The target is a STAS/SEC14 domain-containing protein from Hymenobacter.

Target sequence: MVATDTQPVLALNDRYGAPLAEFYYLPQGRVLYVHWHGNLTADEVIRAVTEGSTLMARYPFTRVLNDKRETSGDWSEALPWLEYEWLPLAVAGGIRAIAYLLSPDLESQIVSQEFMEDIGRQVHTALFLHEEPARLWLLQQQ

Starting minibinder sequence: MKGLSKEERKEVIAKRVERFLAFLKRMRKVADSGVSEEEYQKRFKKDKDELAEENRKLLEEYLKR

Predicted complex (target, then binder):
Amino acid sequence: MVATDTQPVLALNDRYGAPLAEFYYLPQGRVLYVHWHGNLTADEVIRAVTEGSTLMARYPFTRVLNDKRETSGDWSEALPWLEYEWLPLAVAGGIRAIAYLLSPDLESQIVSQEFMEDIGRQVHTALFLHEEPARLWLLQQQ
Amino acid sequence: MKGLSKEERKEVIAKRVERFLAFLKRMRKVADSGVSEEEYQKRFKKDKDELAEENRKLLEEYLKR
Repeated sequence: MVATDTQPVLALNDRYGAPLAEFYYLPQGRVLYVHWHGNLTADEVIRAVTEGSTLMARYPFTRVLNDKRETSGDWSEALPWLEYEWLPLAVAGGIRAIAYLLSPDLESQIVSQEFMEDIGRQVHTALFLHEEPARLWLLQQQ
Repeated sequence: MKGLSKEERKEVIAKRVERFLAFLKRMRKVADSGVSEEEYQKRFKKDKDELAEENRKLLEEYLKR
């Protein structure tokens, strides 16, 4: 139950031409759903988040659901950029809550508890294993 | 923002936020004006590229200090 229309509002490929991230706007709840693919690197994450942030001009999302259940790789070098350079733009642009869907596998646990606590001082944040709890939680955040 | 002091980083971030919000406001007005999708995308690409260039120049100005 990832997307009802199956048509993303933005689709990005990695440097090899494979899918990297597909962005869907879900009007109910003003959620931007991002389906991430592949072996992630910090550079590709930064690029995708930069491009995705411009969607605020057209879509009034205030909640983000990052689905990283089918990804691998070490993108931890992007975390300082996300906290110090991206987050101020996101907050000013109206983002109130961010949820991550992660696999229980070790590779998907790159998003550290410390990072989540740091950004949690500015936006509501949480980690989930399953989509339905994440969606319900996002809808409850004000 | 390697190469910037703590105070300079705060200043650069604040200016980037202001410019990003102005960009969003302009593009929202374009979307609300009823232009075609083709015209919207042309204006979007132009404004996005200009914002990126402005931010690049902003960082260069601070690094020259």

Every structure and outcome here is computed, so "stronger" and "weaker" describe predictions and not measured affinities.

Q: The starting binder cannot be placed on the target with confidence, so its R28, in the first helix, has no known partner. What does R28V do?

A: Predicted binding is weaker, and the starting design remains the template, the sequence from which each mutant is made. The mutant has no reliable placement either, so contacts cannot explain the result. Valine removes a positive charge and much of the side chain's reach, and either loss might matter.

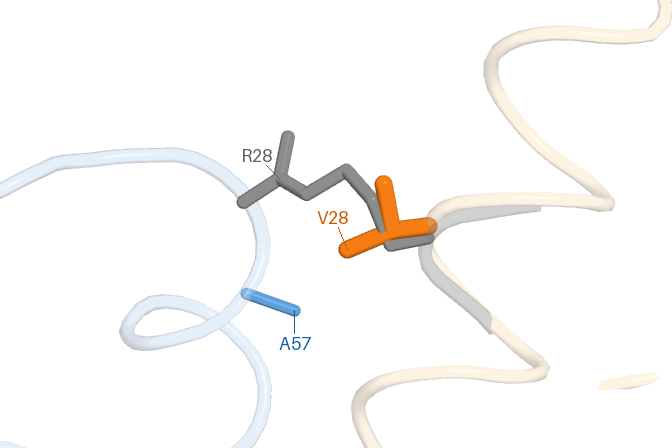
R28V is shown with the old binder laid onto the new pose, the old side chain in gray, the new one in orange and target A57 in blue. Each close-up shows one of several predicted models, with close polar atoms joined by dashes; the text follows the consensus of the predictions, so the two can differ.

Q: How does R28S fare, putting a small polar residue at the same binder position?

A: Predicted affinity decreases, and the template keeps R28. Again no dependable binding mode emerges. Since a small hydrophobic residue and a small polar one both fall short, arginine's length or charge may be useful here.

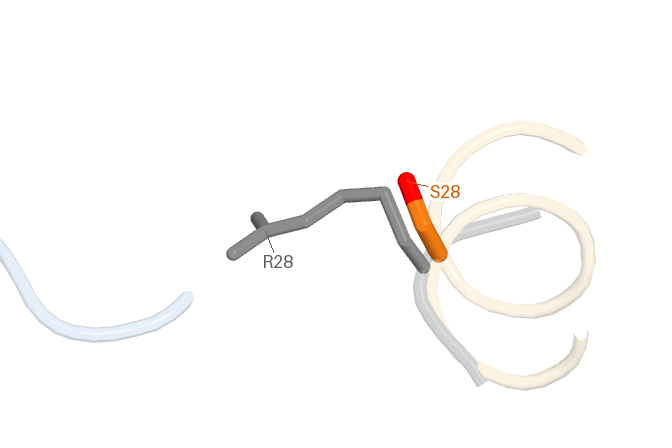
R28S is shown with the old binder laid onto the new pose and no target residue near enough to draw.

Q: Binder D47 lies in the second helix and likewise has no assignable contacts. What follows from D47A?

A: Predicted binding is much stronger, and this mutant becomes the template. The binder now takes up a defined position, yet its A47 makes no consistent contact with the target, so the benefit appears indirect. Alanine favors a helix far more than aspartate does and may steady this part of the binder, while removing a negative charge could also contribute.

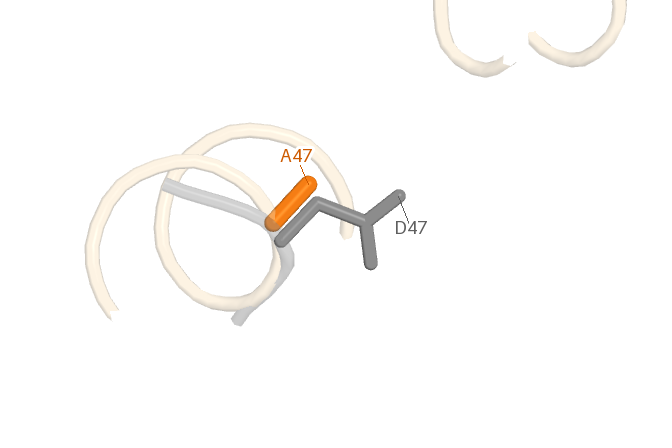
D47A is shown in close-up, with no target residue within drawing distance.

Q: Binder M1, in the loop at the start of the chain, rests against target E85. What is the effect of M1Y?

A: Predicted affinity decreases sharply, so M1 stays. The tyrosine still lies against target E85 and adds a hydrogen bond to it, but binder F23 loses its contact with target A57. Accommodating the ring may shift the first helix, at a cost that a hydrogen bond from a flexible chain end does not repay.

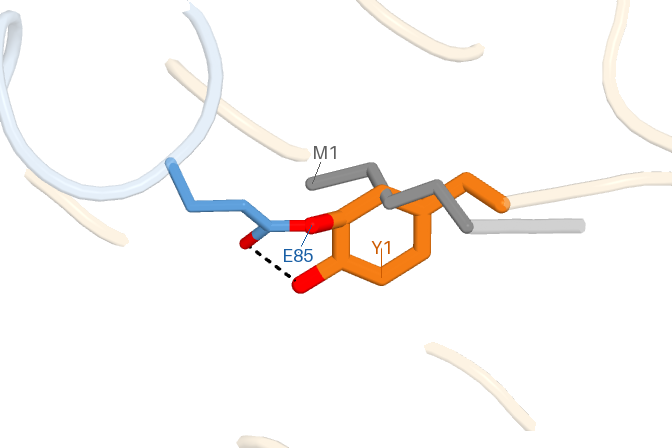
M1Y is shown beside target E85.

Q: In the second helix, binder K48 forms a salt bridge with target E51 and leans on target T54. What happens with K48H?

A: The mutant's predicted binding is far weaker, and it is set aside. Histidine still touches target T54, but the salt bridge is gone. The first helix also loses contacts, from binder V17 to target L89, binder F20 to target S53 and binder F23 to target T54. Histidine is shorter than lysine and mostly uncharged, which suggests that the charge pair helps align the whole binder.

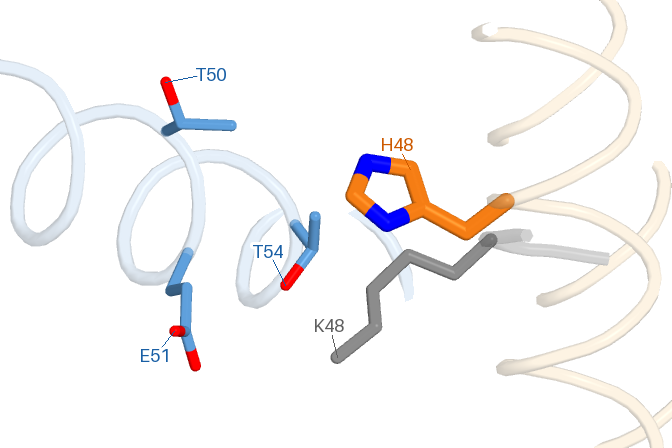
K48H is shown with target T50, E51 and T54.

Q: Binder E37, also in the second helix, makes a salt bridge with target R58. Does E37D change anything?

A: Yes, predicted affinity decreases, and E37 is retained. Aspartate pairs with target R58 too, so the contacts alone do not explain the drop. Being one carbon shorter, it may reach the arginine with less favorable geometry.

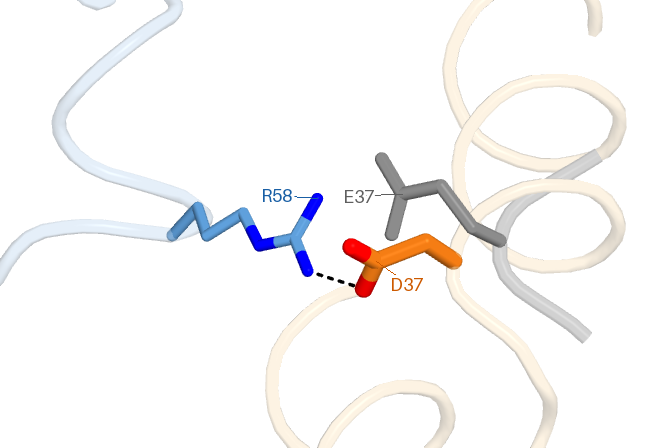
E37D is shown next to target R58.

Q: Binder R16, in the first helix, pairs its charge with target E85. What comes of R16V?

A: Predicted binding is much weaker, leaving the template unchanged. The mutant can no longer be positioned reliably. Valine cannot form the salt bridge, but charge need not be the cause: this short, beta-branched residue also covers less surface and is less suited to a helix.

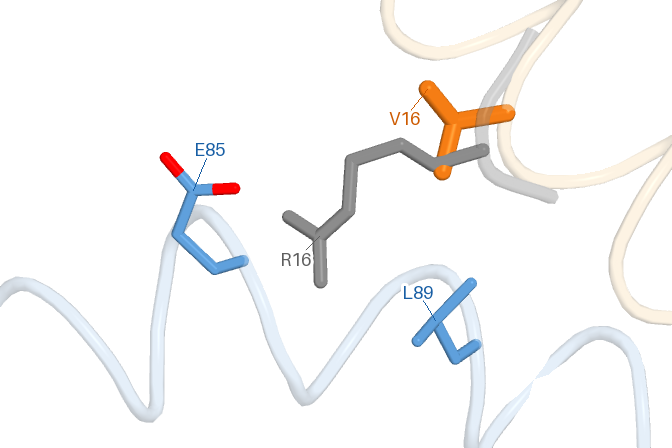
R16V is shown with target E85 and L89.

Q: Binder I13, about a turn earlier in that helix, sits against target P88. How does I13Y compare?

A: There is a large decrease in predicted affinity, and I13 stays. The binder's placement becomes uncertain, so the tyrosine has no trustworthy contacts. Aromatic rings often stack well on proline, but this one may be too long and rigid for the space isoleucine occupies.

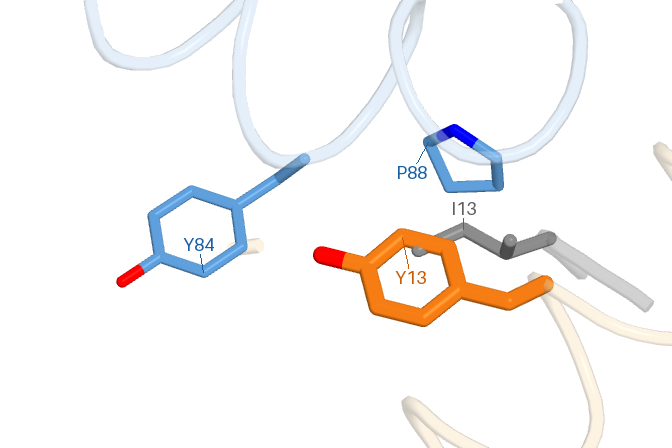
I13Y is shown with target Y84 and P88.

Q: Binder F20, in the first helix, nestles among target S53, M56 and L89. What does F20M do?

A: It makes predicted binding far weaker and is not carried forward. No convincing arrangement of the complex remains. Methionine is hydrophobic too, but its slim, flexible chain probably cannot cover this largely nonpolar patch as a broad, flat ring does.

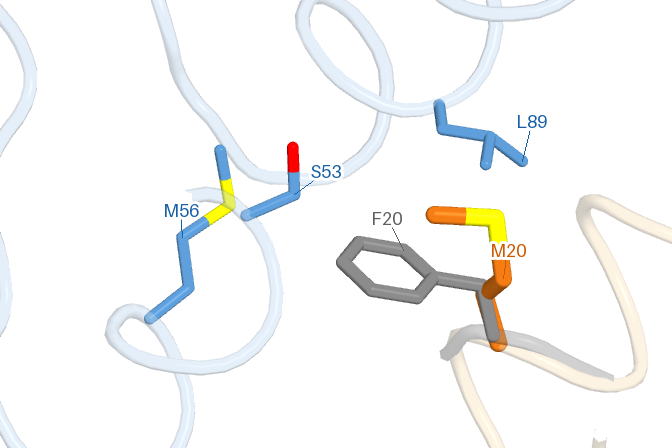
F20M is shown with the mutant laid onto the earlier design's pose, alongside target S53, M56 and L89.

Q: On the same helical face, binder V17 touches target P88 and L89. What is the result of V17F?

A: Predicted affinity decreases steeply, so the template keeps V17. The mutant lacks a well-defined position on the target. A likely reason is crowding: valine fits where the two helices come close, and a phenyl ring could push them apart.

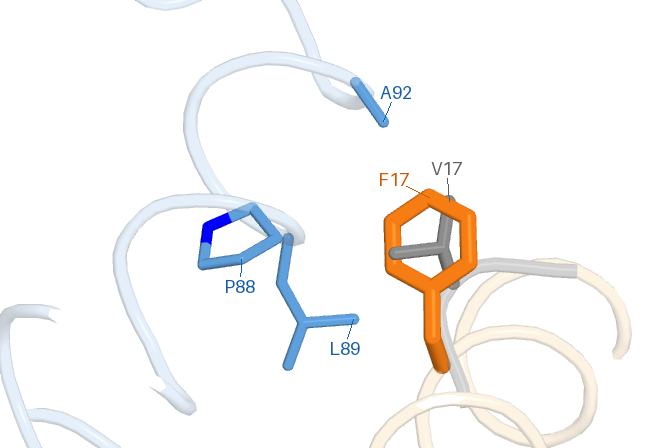
V17F is shown with target P88, L89 and A92.

Q: Farther along the first helix, binder M27 lies against target A57. How does M27F fare?

A: Predicted binding is much weaker, and the replacement is dropped. The docking is too uncertain to assign new contacts. Methionine can bend around its neighbors, whereas a rigid ring may clash with the target or disturb the packing between the binder's own helices.

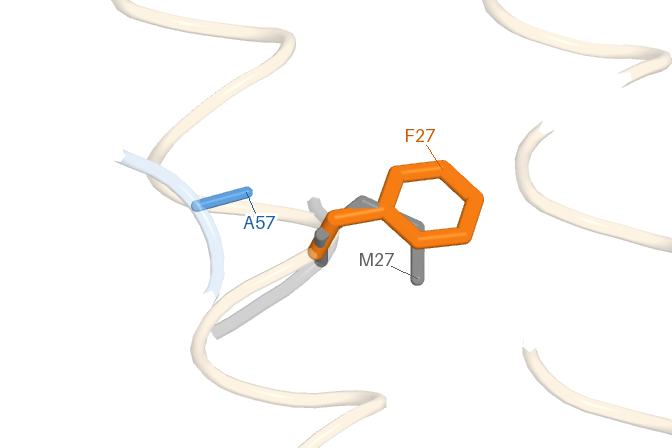
M27F is shown beside target A57.

Q: Binder Y40, in the second helix, lies against target R58. What happens with Y40K?

A: Predicted affinity decreases greatly, and Y40 remains. This mutant has no settled binding mode. An aromatic ring offers arginine a flat, electron-rich surface, and lysine probably removes that support while bringing a like charge close to it.

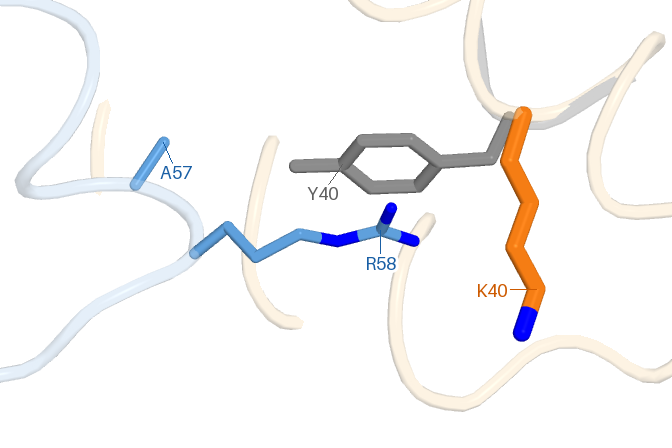
Y40K is shown with the mutant laid onto the earlier design's pose, near target A57 and R58.

Q: One turn along, binder F44 rests on target T54. What is the effect of F44E?

A: Predicted binding is stronger, and F44E joins D47A in the template. The glutamate forms a hydrogen bond with target T54, while binder F23 and M27 both lose contact with target A57. A carboxylate is a good acceptor for threonine's hydroxyl, and that match may outweigh the lost packing.

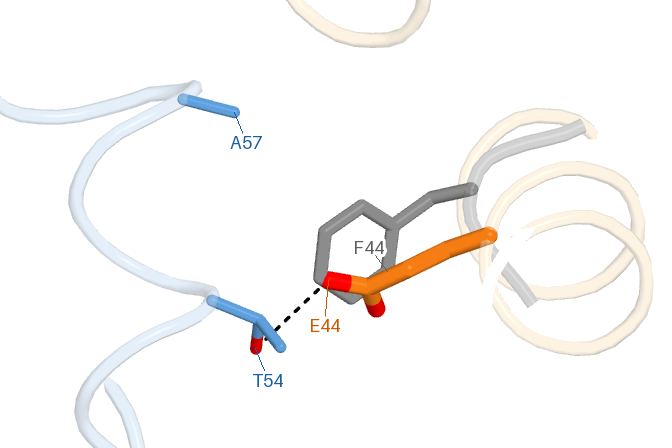
F44E is shown with target T54 and A57.

Q: In this template, binder F20 still contacts target S53, M56 and L89. What does F20L bring?

A: It brings a large decrease in predicted affinity, so F20 is kept. As with methionine, the binder's position becomes unreliable. The two replacements together suggest that hydrophobicity is not enough and that this patch favors the size and shape of phenylalanine.

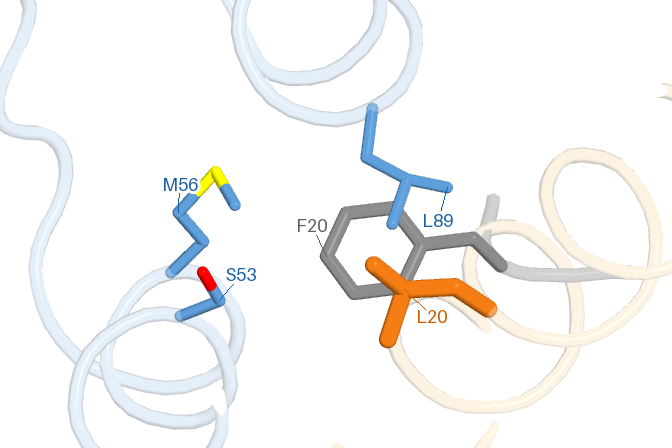
F20L is shown among target S53, M56 and L89.

Q: Binder R16 still holds its salt bridge to target E85. How does R16Y compare with the template?

A: Predicted affinity increases, and the template becomes R16Y/F44E/D47A. The tyrosine only grazes target E85 and L89, but binder I13 gains a contact with target E85. The salt bridge is evidently dispensable in the model. Unlike valine, tyrosine keeps a large side chain here, and it may let the helix settle a little closer, though its own light contacts explain little.

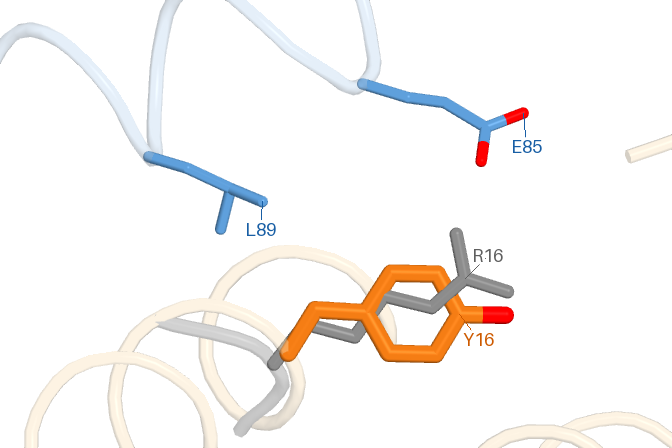
R16Y is shown with target E85 and L89.

Q: Binder E44, in the second helix, hydrogen-bonds to target T54. What follows from reversing its charge with E44K?

A: Predicted binding is far weaker, and E44 stays. The complex loses its defined arrangement. Lysine cannot accept a hydrogen bond as glutamate does or offer a broad surface as phenylalanine did, and its charge may also be unwelcome near binder K48 and target R58.

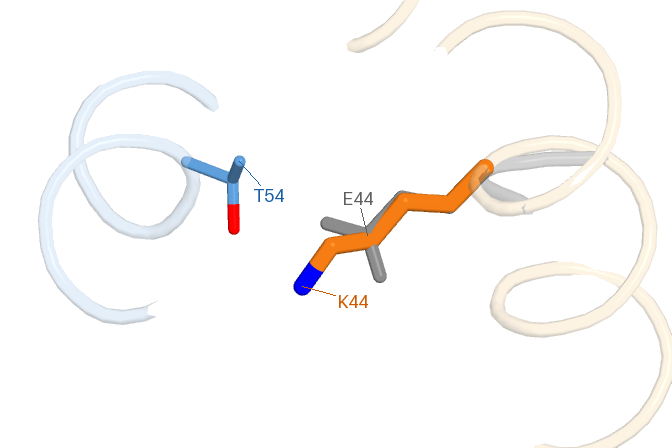
E44K is shown with the mutant laid onto the earlier design's pose, beside target T54.

Q: Binder Y40 continues to press against target R58. What does Y40D do?

A: Predicted affinity decreases sharply, and the template keeps Y40. The aspartate forms a salt bridge with target R58, but binder E37 loses its own bridge to that arginine. The mutant thus seems to trade one charge pair for another while giving up the ring. With both lysine and aspartate disfavored, aromatic packing is the likelier need here.

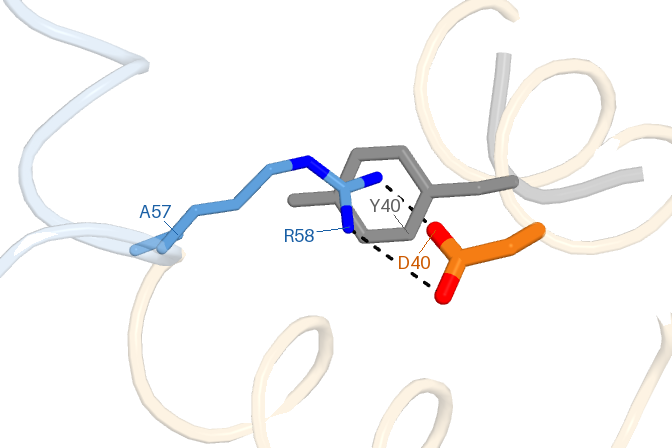
Y40D is shown with target A57 and R58.

The best design overall is R16Y/F44E/D47A, with a confidently modelled interface and much stronger predicted binding than the starting binder.

Final sequence: MKGLSKEERKEVIAKYVERFLAFLKRMRKVADSGVSEEEYQKREKKAKDELAEENRKLLEEYLKR

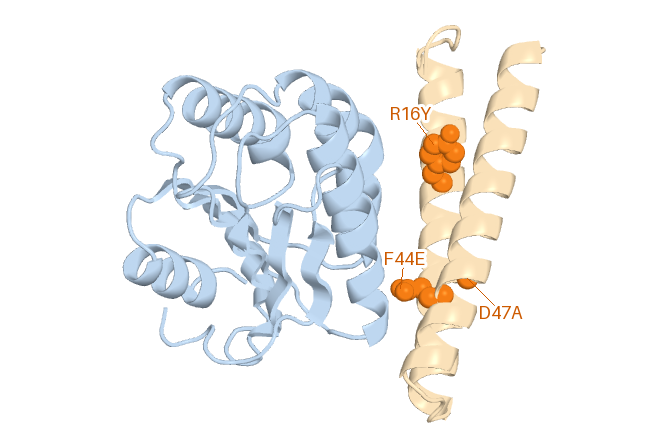
The whole final complex is shown with the target in pale blue, the binder in pale orange and the side chains of R16Y/F44E/D47A as orange spheres.

The predictions favor a binder whose first helix lays closely fitted hydrophobic side chains across the target's helices. Binder F20 supplies a ring against target S53, M56 and L89, while binder I13 and V17 supply compact aliphatic groups around target P88. Binder L21 meets target A92, binder F23 meets target T54, and binder L24 meets target M56 and A57, although no mutant tests these positions. At the edges, binder M1 touches target E85, and binder R28 reaches over target A57 and hydrogen-bonds to the backbone of target M56.

On the second helix, the predictions favor long, complementary polar side chains and an aromatic ring. Target R58 takes a salt bridge from binder E37 and packing from binder Y40, target T54 takes a hydrogen bond from binder E44, and target E51 pairs with binder K48. Alanine at binder position 47 and tyrosine at 16 are favored despite little or no direct contact.

The predictions argue against aromatic bulk at binder positions 1, 13, 17 and 27, against losing the rings at 20 and 40, and against valine at 16, lysine at 44 or shorter side chains at 28, 37 and 48. They also favor judging any new hydrogen bond or salt bridge together with the contacts it costs elsewhere.